Antibody side chains against an Agromyces DUF3562 protein

A lone leucine stands out among the acidic side chains of a mostly helical site on the target, a DUF3562 domain-containing protein from Agromyces. The binder is an antibody Fv. All structures and binding effects described here are computed predictions, not measurements.

Target sequence: MNESEEERAVEEVADRLAERFPGVPRNHVEEVVNDVHLALDGHRIRDFVPVLVEHDARKRLRDEGIRPTHIGDPPDAPPAPPMLRAGKG

Starting design: VH: QVQLQQSGPRLVRPSQTLSLTCAISGDSINGYFRAWNWIRQSPSRGLEWLGYTRYSSYWSNDYAVSVKSRITVNPDTSRNQFTLQLNSVTPEDTALYYCARSYGNRGFQYWGQGTLVTVSS VL: QSALTQPASVSGSPGQSITISCTGTSSDVGNINRVSWYQQHPDKAPKVLLYYVSKRPSGVSSRFSGSKSGNTASLTISGLQAEDQADYHCSSTDSGYRSVFGGGTKLTVL

Predicted structure:
């Protein structure tokens, strides 16, 4: 995966996270994704970077006490407790 | 490869509007994480960030306090370019103007070639 | 009039190490992680050397290193070479992506 392909994949991660956390301002999702992506600059196997970015950014957003909304969740899904819970897809 | 190509007049009269264009190749102006910036340089002030336009679900702008009342930076997605308009110029606006792309936490990685603009009678 | 303070000039001999400082306030350096450094040769646009205090873009020599302590960021150039003779600029970018620059430092290689 070259640098341009990695950038596009990370942009798609940001898009998915923005949809899963609709109560989070878009700028904040981008900031979290950027910070997580930057932390992986030293990772030797670049093909894993987009998956790791999505995992780590989702965890950080969840730890901020924000419940993700999974696309396709049933209308009657119980609300998350006050502590953030990762969406299980 | 990302390249930024500047164009615009090099002489502007006091009180007129300075207008510059930055054309982008090898990248899309509406991509995420990017900000499209104008920066100028003069011997007395060094490098001075002026403002940006950026897309993140919508177009937003921010500008340096020193020029905020006079500046507009506009994207043009159909031409993949962005513009600087600086109103009511004085000779103190004489400078070498650069456009630059910033990306997330990675600073200004791509710069235009620079346009020396002189403001005089 | 620059938001960030750099020395106006520094000099060094080939093979030596030199350090350029960039001092601001807590709000524009101390609490900011988006600190970057640019090299500018005469009649050329600036080129990024470091971002996020100490990270190097692909293609930038490991002779360039960065650090930050308190309200001061530092660029260190080790193994000084003639082609390092240039102007060096620091900048910081806040959470709203607003940026400020230092006044610039002219490096002379003796």
């Amino acid at each position: 995966m070259n640098e341009s392909e990695e950038e596009r994949a990370v942009e798609e991660v940001a898009d998915r996270l923005a949809e899963r956390f609709p109560g989070v301002p878009r700028n904040h999702v981008e900031e979290v994704v950027n910070d997580v992506h930057l932390a992986l600059d030293g990772h030797r196997i670049r093909d894993f970077v987009p998956v790791l970015v999505e995992h780590d950014a989702r965890k950080r957003l969840r730890d901020e006490g924000i419940r993700p909304t999974h696309i396709g969740d049933p209308p009657d899904a119980p609300p998350a407790p006050p502590m953030l819970r990762a969406g299980k897809g | 490869q990302v390249q930024l190509q500047q164009s615009g007049p090099r002489l502007v009269r006091p009180s007129q509007t300075l207008s510059l264009t930055c054309a982008i190749s090898g990248d899309s102006i509406n991509g995420y994480f990017r900000a499209w910036n104008w920066i100028r340089q003069s011997p007395s002030r060094g490098l001075e960030w002026l403002g940006y336009t950026r897309y993140s679900s919508y177009w937003s702008n921010d500008y340096a306090v020193s020029v905020k009342s006079r500046i507009t930076v506009n994207p043009d997605t159909s031409r993949n370019q962005f513009t600087l308009q600086l109103n009511s110029v004085t000779p103190e606006d004489t400078a070498l103007y650069y456009c630059a792309r910033s990306y997330g936490n990675r600073g200004f990685q791509y710069w235009g070639q620079g346009t020396l603009v002189t403001v005089s009678s | 009039q620059s938001a960030l303070t750099q020395p106006a000039s520094v000099s060094g001999s080939p093979g030596q190490s030199i350090t350029i400082s960039c001092t601001g306030t807590s709000s524009d350096v101390g609490n900011i992680n988006r600190v970057s450094w640019y090299q500018q040769h005469p009649d050329k646009a600036p080129k990024v050397l470091l971002y996020y205090v100490s990270k190097r873009p692909s293609g930038v020599s490991s002779r360039f290193s960065g650090s930050k302590s308190g309200n001061t960021a530092s660029l260190t150039i080790s193994g000084l070479q003639a082609e390092d003779q240039a102007d060096y600029h620091c900048s910081s970018t806040d959470s709203g992506y607003r940026s400020v620059f230092g006044g610039g430092t002219k490096l002379t290689v003796l």

Numbering runs sequentially along each chain. Binder residues are marked VH or VL, and unmarked residues belong to the target. Each variant is made from the best design so far, called the reference, and compared with it.

What does VH R34K do to an interface where this arginine forms salt bridges with Glu7 and Glu11? Predicted affinity barely moves, and the reference stays. In a shifted pose, the lysine keeps only the Glu11 bridge, while VH Ser57 gains a hydrogen bond to Arg26 that may compensate.

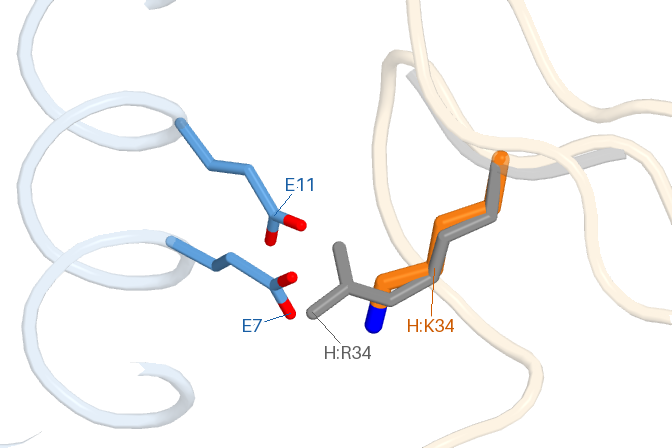
VH R34K near Glu7 and Glu11, with the old binder overlaid on the new pose, the old side chain gray, the new one orange and target residues blue. Dashes in these pictures mark polar contacts in a single prediction; only those that persist from model to model count as bonds in the text.

VH Phe33 lies against Val10, Glu11, Ala14, Glu30, Val33 and Asn34, and VH Tyr103 against Glu7, so what follows from VH F33Q with VH Y103N? Predicted affinity decreases sharply, and the variant cannot be placed reliably. Small polar amides probably substitute poorly for rings that cover helix surface, though neither swap is isolated.

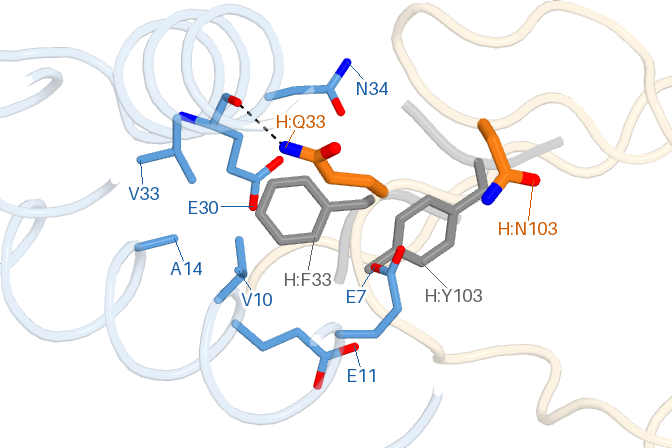
VH F33Q and Y103N near Glu7, Val10, Ala14 and Val33.

What if VH S28P, at a position without steady contact, accompanies VH N105G, which removes an asparagine that hydrogen-bonds to Asp35 and touches Leu38? A large increase in predicted affinity makes this the reference. The pose shifts: the VH Gly104 backbone and VH Arg106 bond to Asn34, and that arginine reaches Leu38. Meanwhile VH Phe33 leaves Val10, and VH Arg54 leaves Asn27 and Glu30. Glycine may let CDR-H3 settle better, or proline may stiffen CDR-H1.

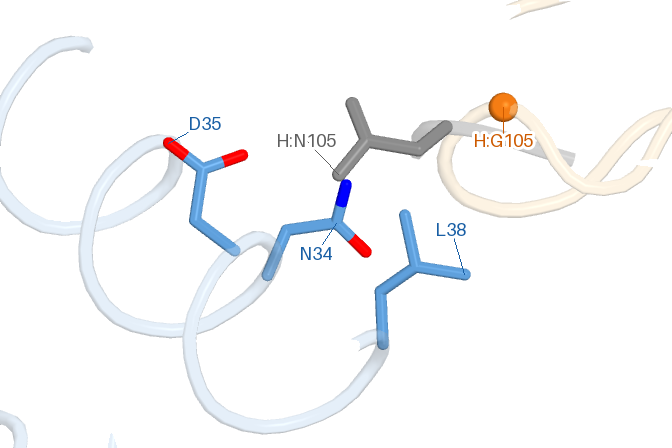
VH N105G beside Asn34, Asp35 and Leu38.

How do VH F33L and VH Y103W fare, given that the phenylalanine now touches Glu11, Glu30, Val33 and Asn34, while the tyrosine touches Glu7 and bonds to Glu11? They decrease predicted affinity greatly. In a shifted pose, tryptophan adds Val10 and His37, but leucine retains only Glu30 and Asn34. Lost polar links, including the bridge from VH Arg34 to Glu7, may add to the cost.

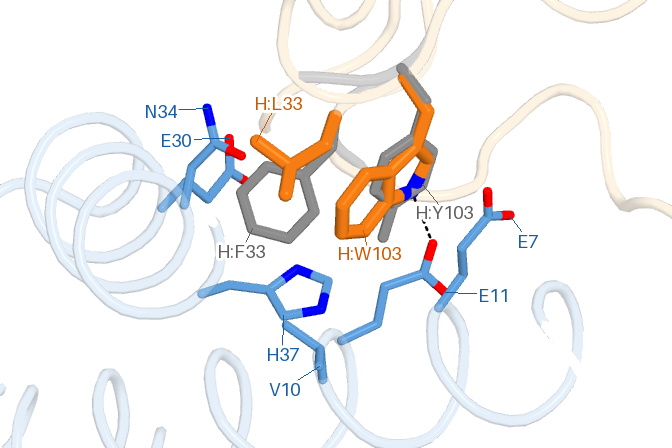
VH F33L and Y103W near Val10, Glu30, Asn34 and His37, with the old binder overlaid on the new pose.

VH Arg106 bonds to Asn34, pairs with Asp41 and shares Leu38 with VL Tyr52, so what comes of VH R106L plus VL Y52I? Predicted affinity decreases steeply, and no dependable pose emerges. Both replacements are hydrophobic like Leu38, but neither can supply the arginine's polar bonds, a plausible cause.

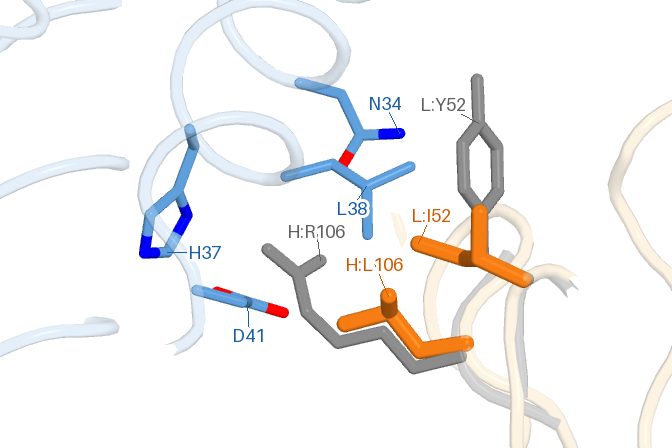
VH R106L and VL Y52I overlaid on the earlier pose, near Asn34, Leu38 and Asp41.

What happens when VH Y32S removes a tyrosine that rests against Glu11, Asp15 and Arg26 and hydrogen-bonds to the latter two? Predicted affinity increases, and the swap is carried forward. Serine bonds to Arg26 and Glu30, while VH Phe33 regains Val10 and VH Arg54 regains its Glu30 bridge. The smaller side chain seems to let its neighbours reseat.

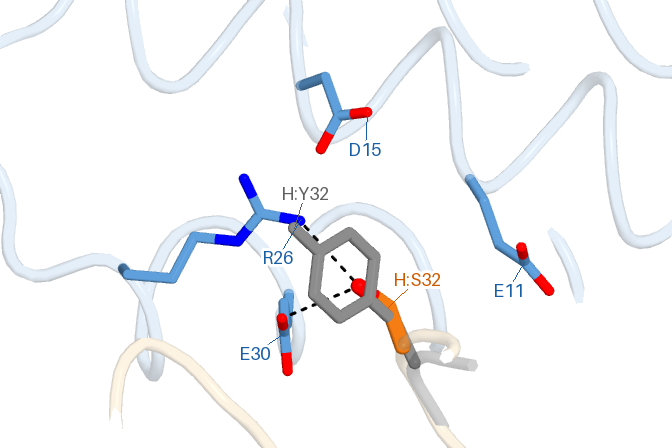
VH Y32S among Glu11, Asp15, Arg26 and Glu30.

What results from combining VH F33L, VH R34K, VH Y103W and VL R34Y? The outgoing phenylalanine covers its original patch, VH Arg34 bridges Glu7 and Glu11, VH Tyr103 touches Glu7, and VL Arg34 pairs with Glu31. Predicted affinity increases, and all four swaps enter the reference. Leucine meets Val10, Glu11, Ala14 and Glu30, while tryptophan spans Glu7, Val10, Glu11 and His37 and bonds to Glu11. Lysine bridges Glu11, though close to Arg8, and the new tyrosine bonds to Asp35.

The pose also shifts, bringing VH Asp27 and VH Pro28 to Arg8 and breaking the earlier bonds of VH Ser32 and VH Gly104. Since the leucine and tryptophan fare badly on an earlier background, their value apparently depends on their surroundings.

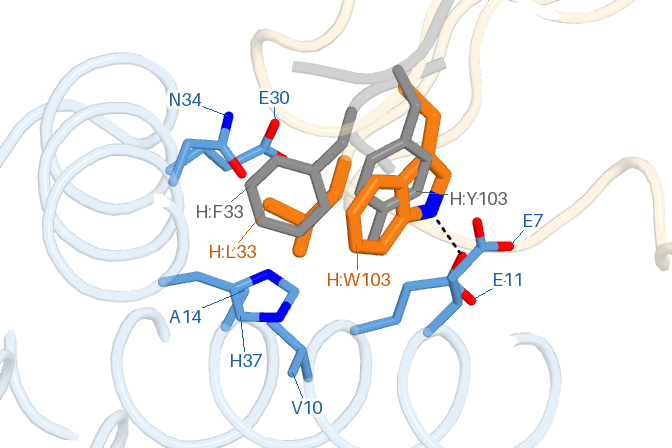
VH F33L and Y103W near Glu7, Val10, Glu11, Ala14 and His37.

How does the design respond to VH D27E, P28K, S32H and R106T together? In that order, the old residues pair with Arg8, touch Arg8, bond to Asp15 and the Glu11 backbone, and hold His37, Leu38 and Asp41. Predicted affinity decreases greatly, leaving the pose uncertain. Lysine near Arg8 and loss of the Asp41 salt bridge are both possible causes.

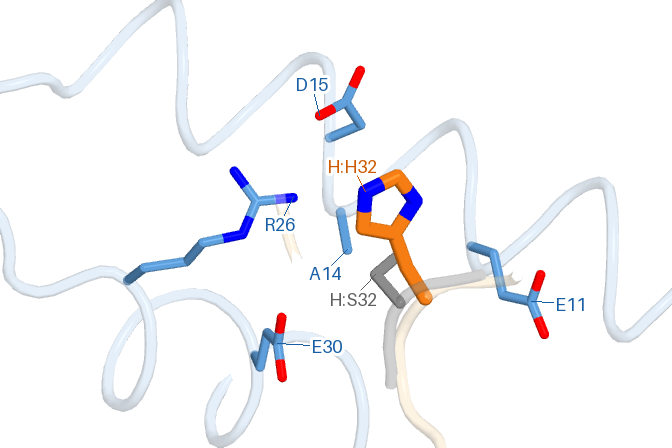
VH S32H near Glu11, Asp15 and Arg26.

Does VH S57I matter, given the serine's hydrogen bond to Arg26? Predicted affinity stays about level, so serine remains. Isoleucine leans against Arg26 instead, apparently trading a polar bond for packing of similar worth.

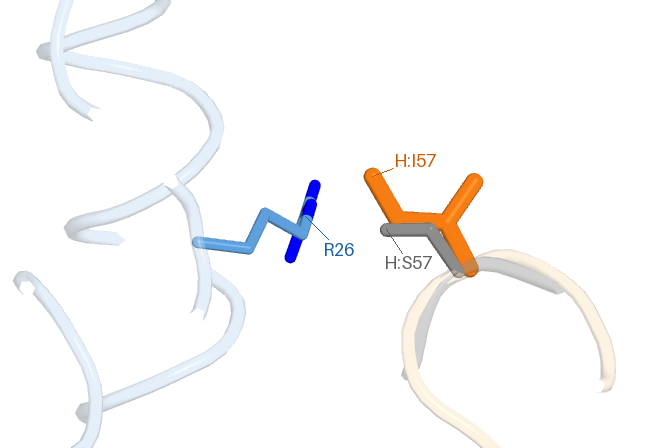
VH S57I beside Arg26.

What about VH S32K, VH S56E, VH W103Y and VL Y34Q? The first serine bonds to Glu11 and Asp15, the second to Arg26 and Glu30; the tryptophan stretches from Glu7 to His37, and the tyrosine holds Asp35. The result is a large decrease in predicted affinity. Lysine gains a bridge to Asp15, but glutamate sits near Glu30, VH Tyr103 touches only Glu7, and glutamine makes no lasting contact. Repulsion and lost packing probably outweigh the bridge.

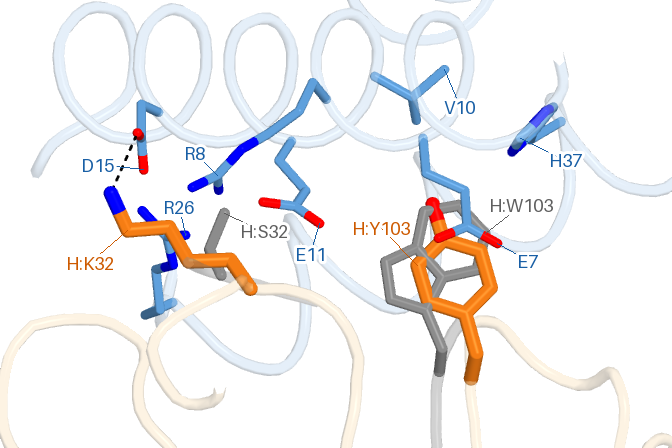
VH W103Y and S32K near Glu7, Glu11, Asp15 and His37.

What does VL R98I change, when the arginine has no steady partner on the target? Predicted affinity is essentially unchanged, and the swap is not kept. Isoleucine finds no partner either, suggesting that this position contributes little.

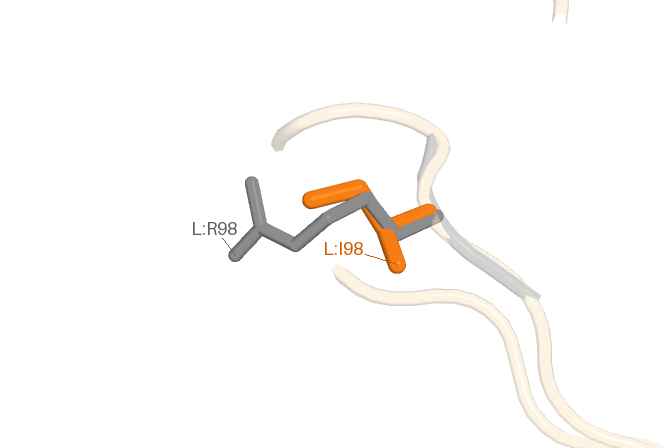
VL R98I, with no target residue close enough to show.

VH Pro28 rests against Arg8, so how does VH P28L compare? Predicted affinity holds steady, and proline stays. Leucine lets go of Arg8, while VH Leu33 picks up Val33, perhaps balancing the loss.

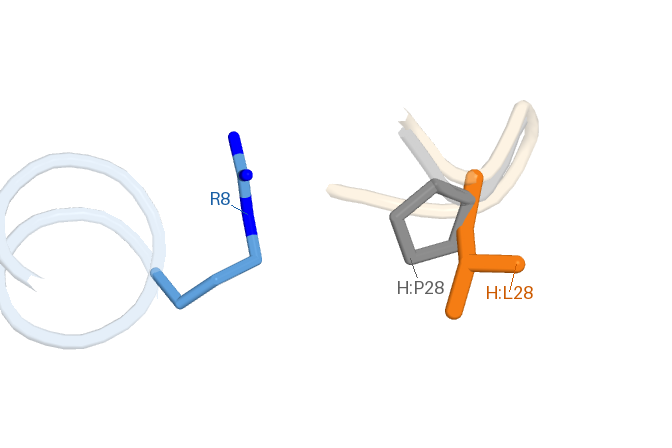
VH P28L near Arg8.

Where do VH R54K, S57L, G104Y and R106Y lead? The old residues respectively bridge Glu30, bond to Arg26, graze Asn34 and Leu38, and hold His37, Leu38 and Asp41. Predicted affinity decreases markedly. Lysine keeps its bridge, leucine only brushes Arg26, and VH Tyr104 meets Glu30, Glu31 and Asn34. VH Tyr106 offers Asp41 a hydrogen bond but no charge, which may explain the result along with CDR-H1 losing Arg8.

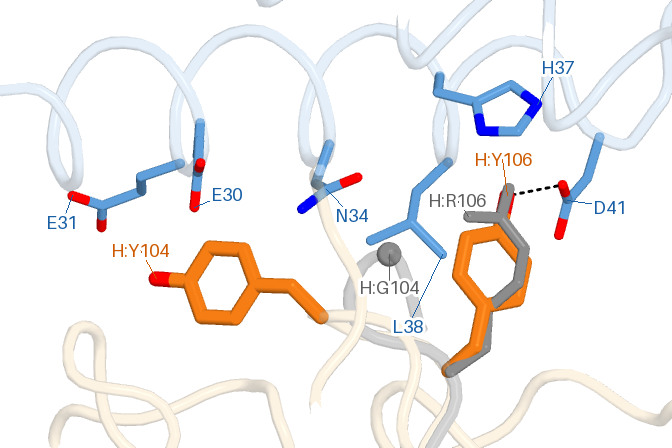
VH R106Y and G104Y near Glu31, Asn34, Leu38 and Asp41.

What is the effect of VH S32N, VH R101V, VL Y51L and VL Y97I? The serine bonds to Glu11 and Asp15, the arginine bridges Glu7, VL Tyr51 touches Leu38 and bonds to Asp41, and VL Tyr97 bonds to Glu30 and Asn34. Predicted affinity decreases heavily, with no trustworthy pose. Stripping polar partners from several acidic residues at once is a likely reason.

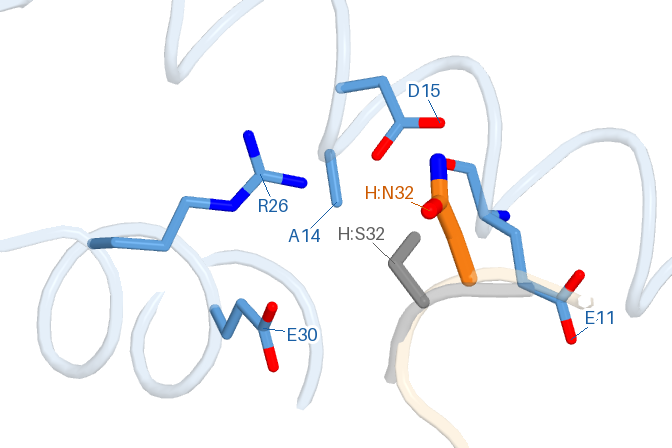
VH S32N overlaid on the earlier pose, near Glu11, Asp15 and Arg26.

How does the site take VH S32R and VL Y34R, replacing a serine bonded to Glu11 and Asp15 and a tyrosine bonded to Asp35? Predicted affinity decreases sharply. The arginines form salt bridges with Asp15 and Asp35, but VH Arg32 also approaches Arg26, and VH Pro28 loses Arg8. Repulsion and the cost of removing water from charged groups may exceed the gain.

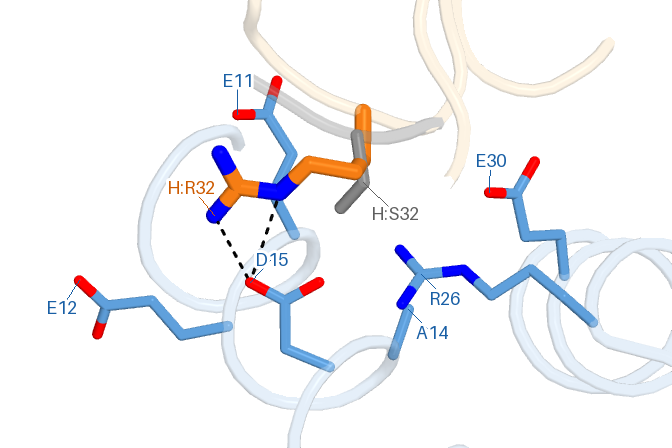
VH S32R near Glu11, Asp15 and Arg26.

What if VH S32Y replaces that same serine while VH K34G removes the lysine bridging Glu11? There is a large decrease in predicted affinity, and the pose is unresolved. This agrees with the earlier preference for serine over tyrosine, though the missing charge may also matter.

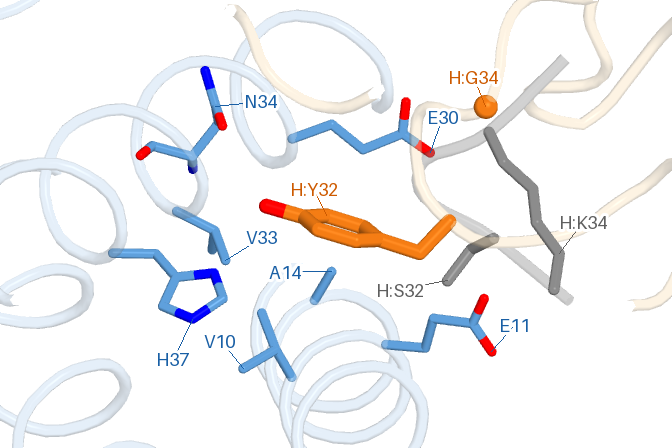
VH S32Y and K34G near Val10, Glu11, Ala14 and Glu30.

How do VH K34R, VH G104L, VH R106F and VL S95N perform? The lysine bridges Glu11, the glycine skims Asn34 and Leu38, the arginine holds His37, Leu38 and Asp41, and the serine touches Glu31. Together they decrease predicted affinity greatly. The Glu11 bridge survives, leucine makes only glancing contact, and asparagine bonds to Glu31. Phenylalanine still covers His37 and Leu38 but cannot pair with Asp41, a probable cost alongside the loss of CDR-H1 contacts with Arg8.

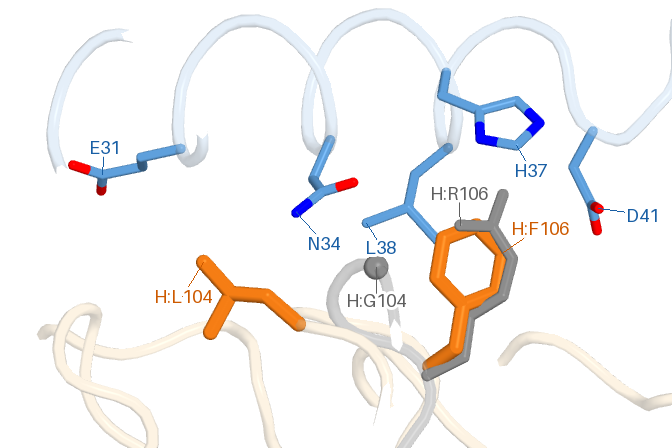
VH R106F and G104L near Asn34, His37, Leu38 and Asp41.

What does VH L33F do alone, where leucine touches Val10, Glu11, Ala14 and Glu30? Predicted affinity decreases steeply. Phenylalanine keeps those contacts and adds Val33 and Asn34, and although VH Ser32 loses its bond to the Glu11 backbone, other bonds appear. The contacts do not explain so large a drop.

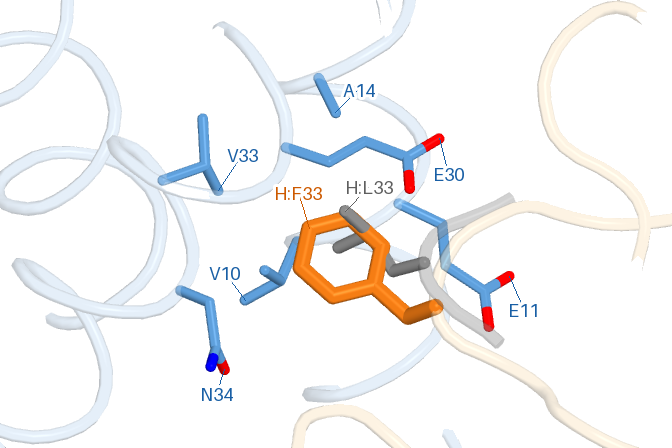
VH L33F among Val10, Glu11, Ala14, Glu30, Val33 and Asn34.

The best design overall carries VH S28P, Y32S, F33L, R34K, Y103W and N105G, plus VL R34Y. Its predicted affinity is far above that of the start, and its interface is modelled with confidence.

Final design: VH: QVQLQQSGPRLVRPSQTLSLTCAISGDPINGSLKAWNWIRQSPSRGLEWLGYTRYSSYWSNDYAVSVKSRITVNPDTSRNQFTLQLNSVTPEDTALYYCARSWGGRGFQYWGQGTLVTVSS VL: QSALTQPASVSGSPGQSITISCTGTSSDVGNINYVSWYQQHPDKAPKVLLYYVSKRPSGVSSRFSGSKSGNTASLTISGLQAEDQADYHCSSTDSGYRSVFGGGTKLTVL

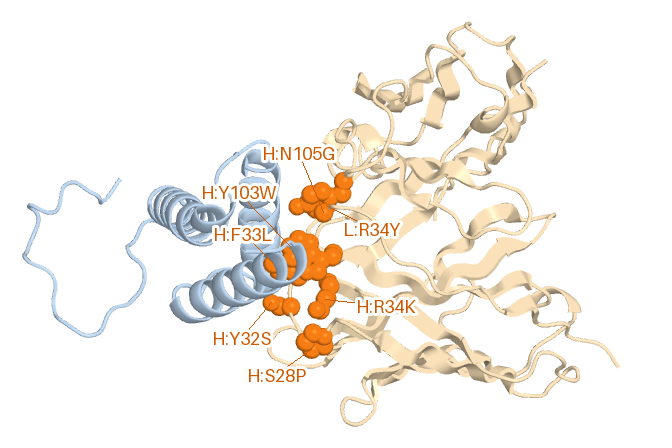
The whole final complex, with the target pale blue, the binder pale orange and side chains that differ from the start as orange spheres.

The predictions favor a binder that covers the patch around Val10 and Ala14 and gives the surrounding acids polar partners. VH Leu33 and VH Trp103 provide the cover, with leucine preferred to phenylalanine in this final setting. Positive side chains at VH 34, 54, 101 and 106 meet Glu11, Glu30, Glu7 and Asp41, respectively. Tyrosines at VL 34, 51, 52 and 97 supply packing and hydrogen bonds from Glu30 to Asp41, including around Leu38. A small serine is favored at VH 32, and VH Pro28 and VH Gly105 are favored as a pair.

The predictions argue against bulk at VH 32, an acid facing Glu30, and replacing VH Arg106, although most of that evidence comes from combined swaps. VH 57 and VL 98 each tolerate isoleucine. Extra contacts or salt bridges do not by themselves increase predicted affinity, so each side chain is best judged together with its neighbours.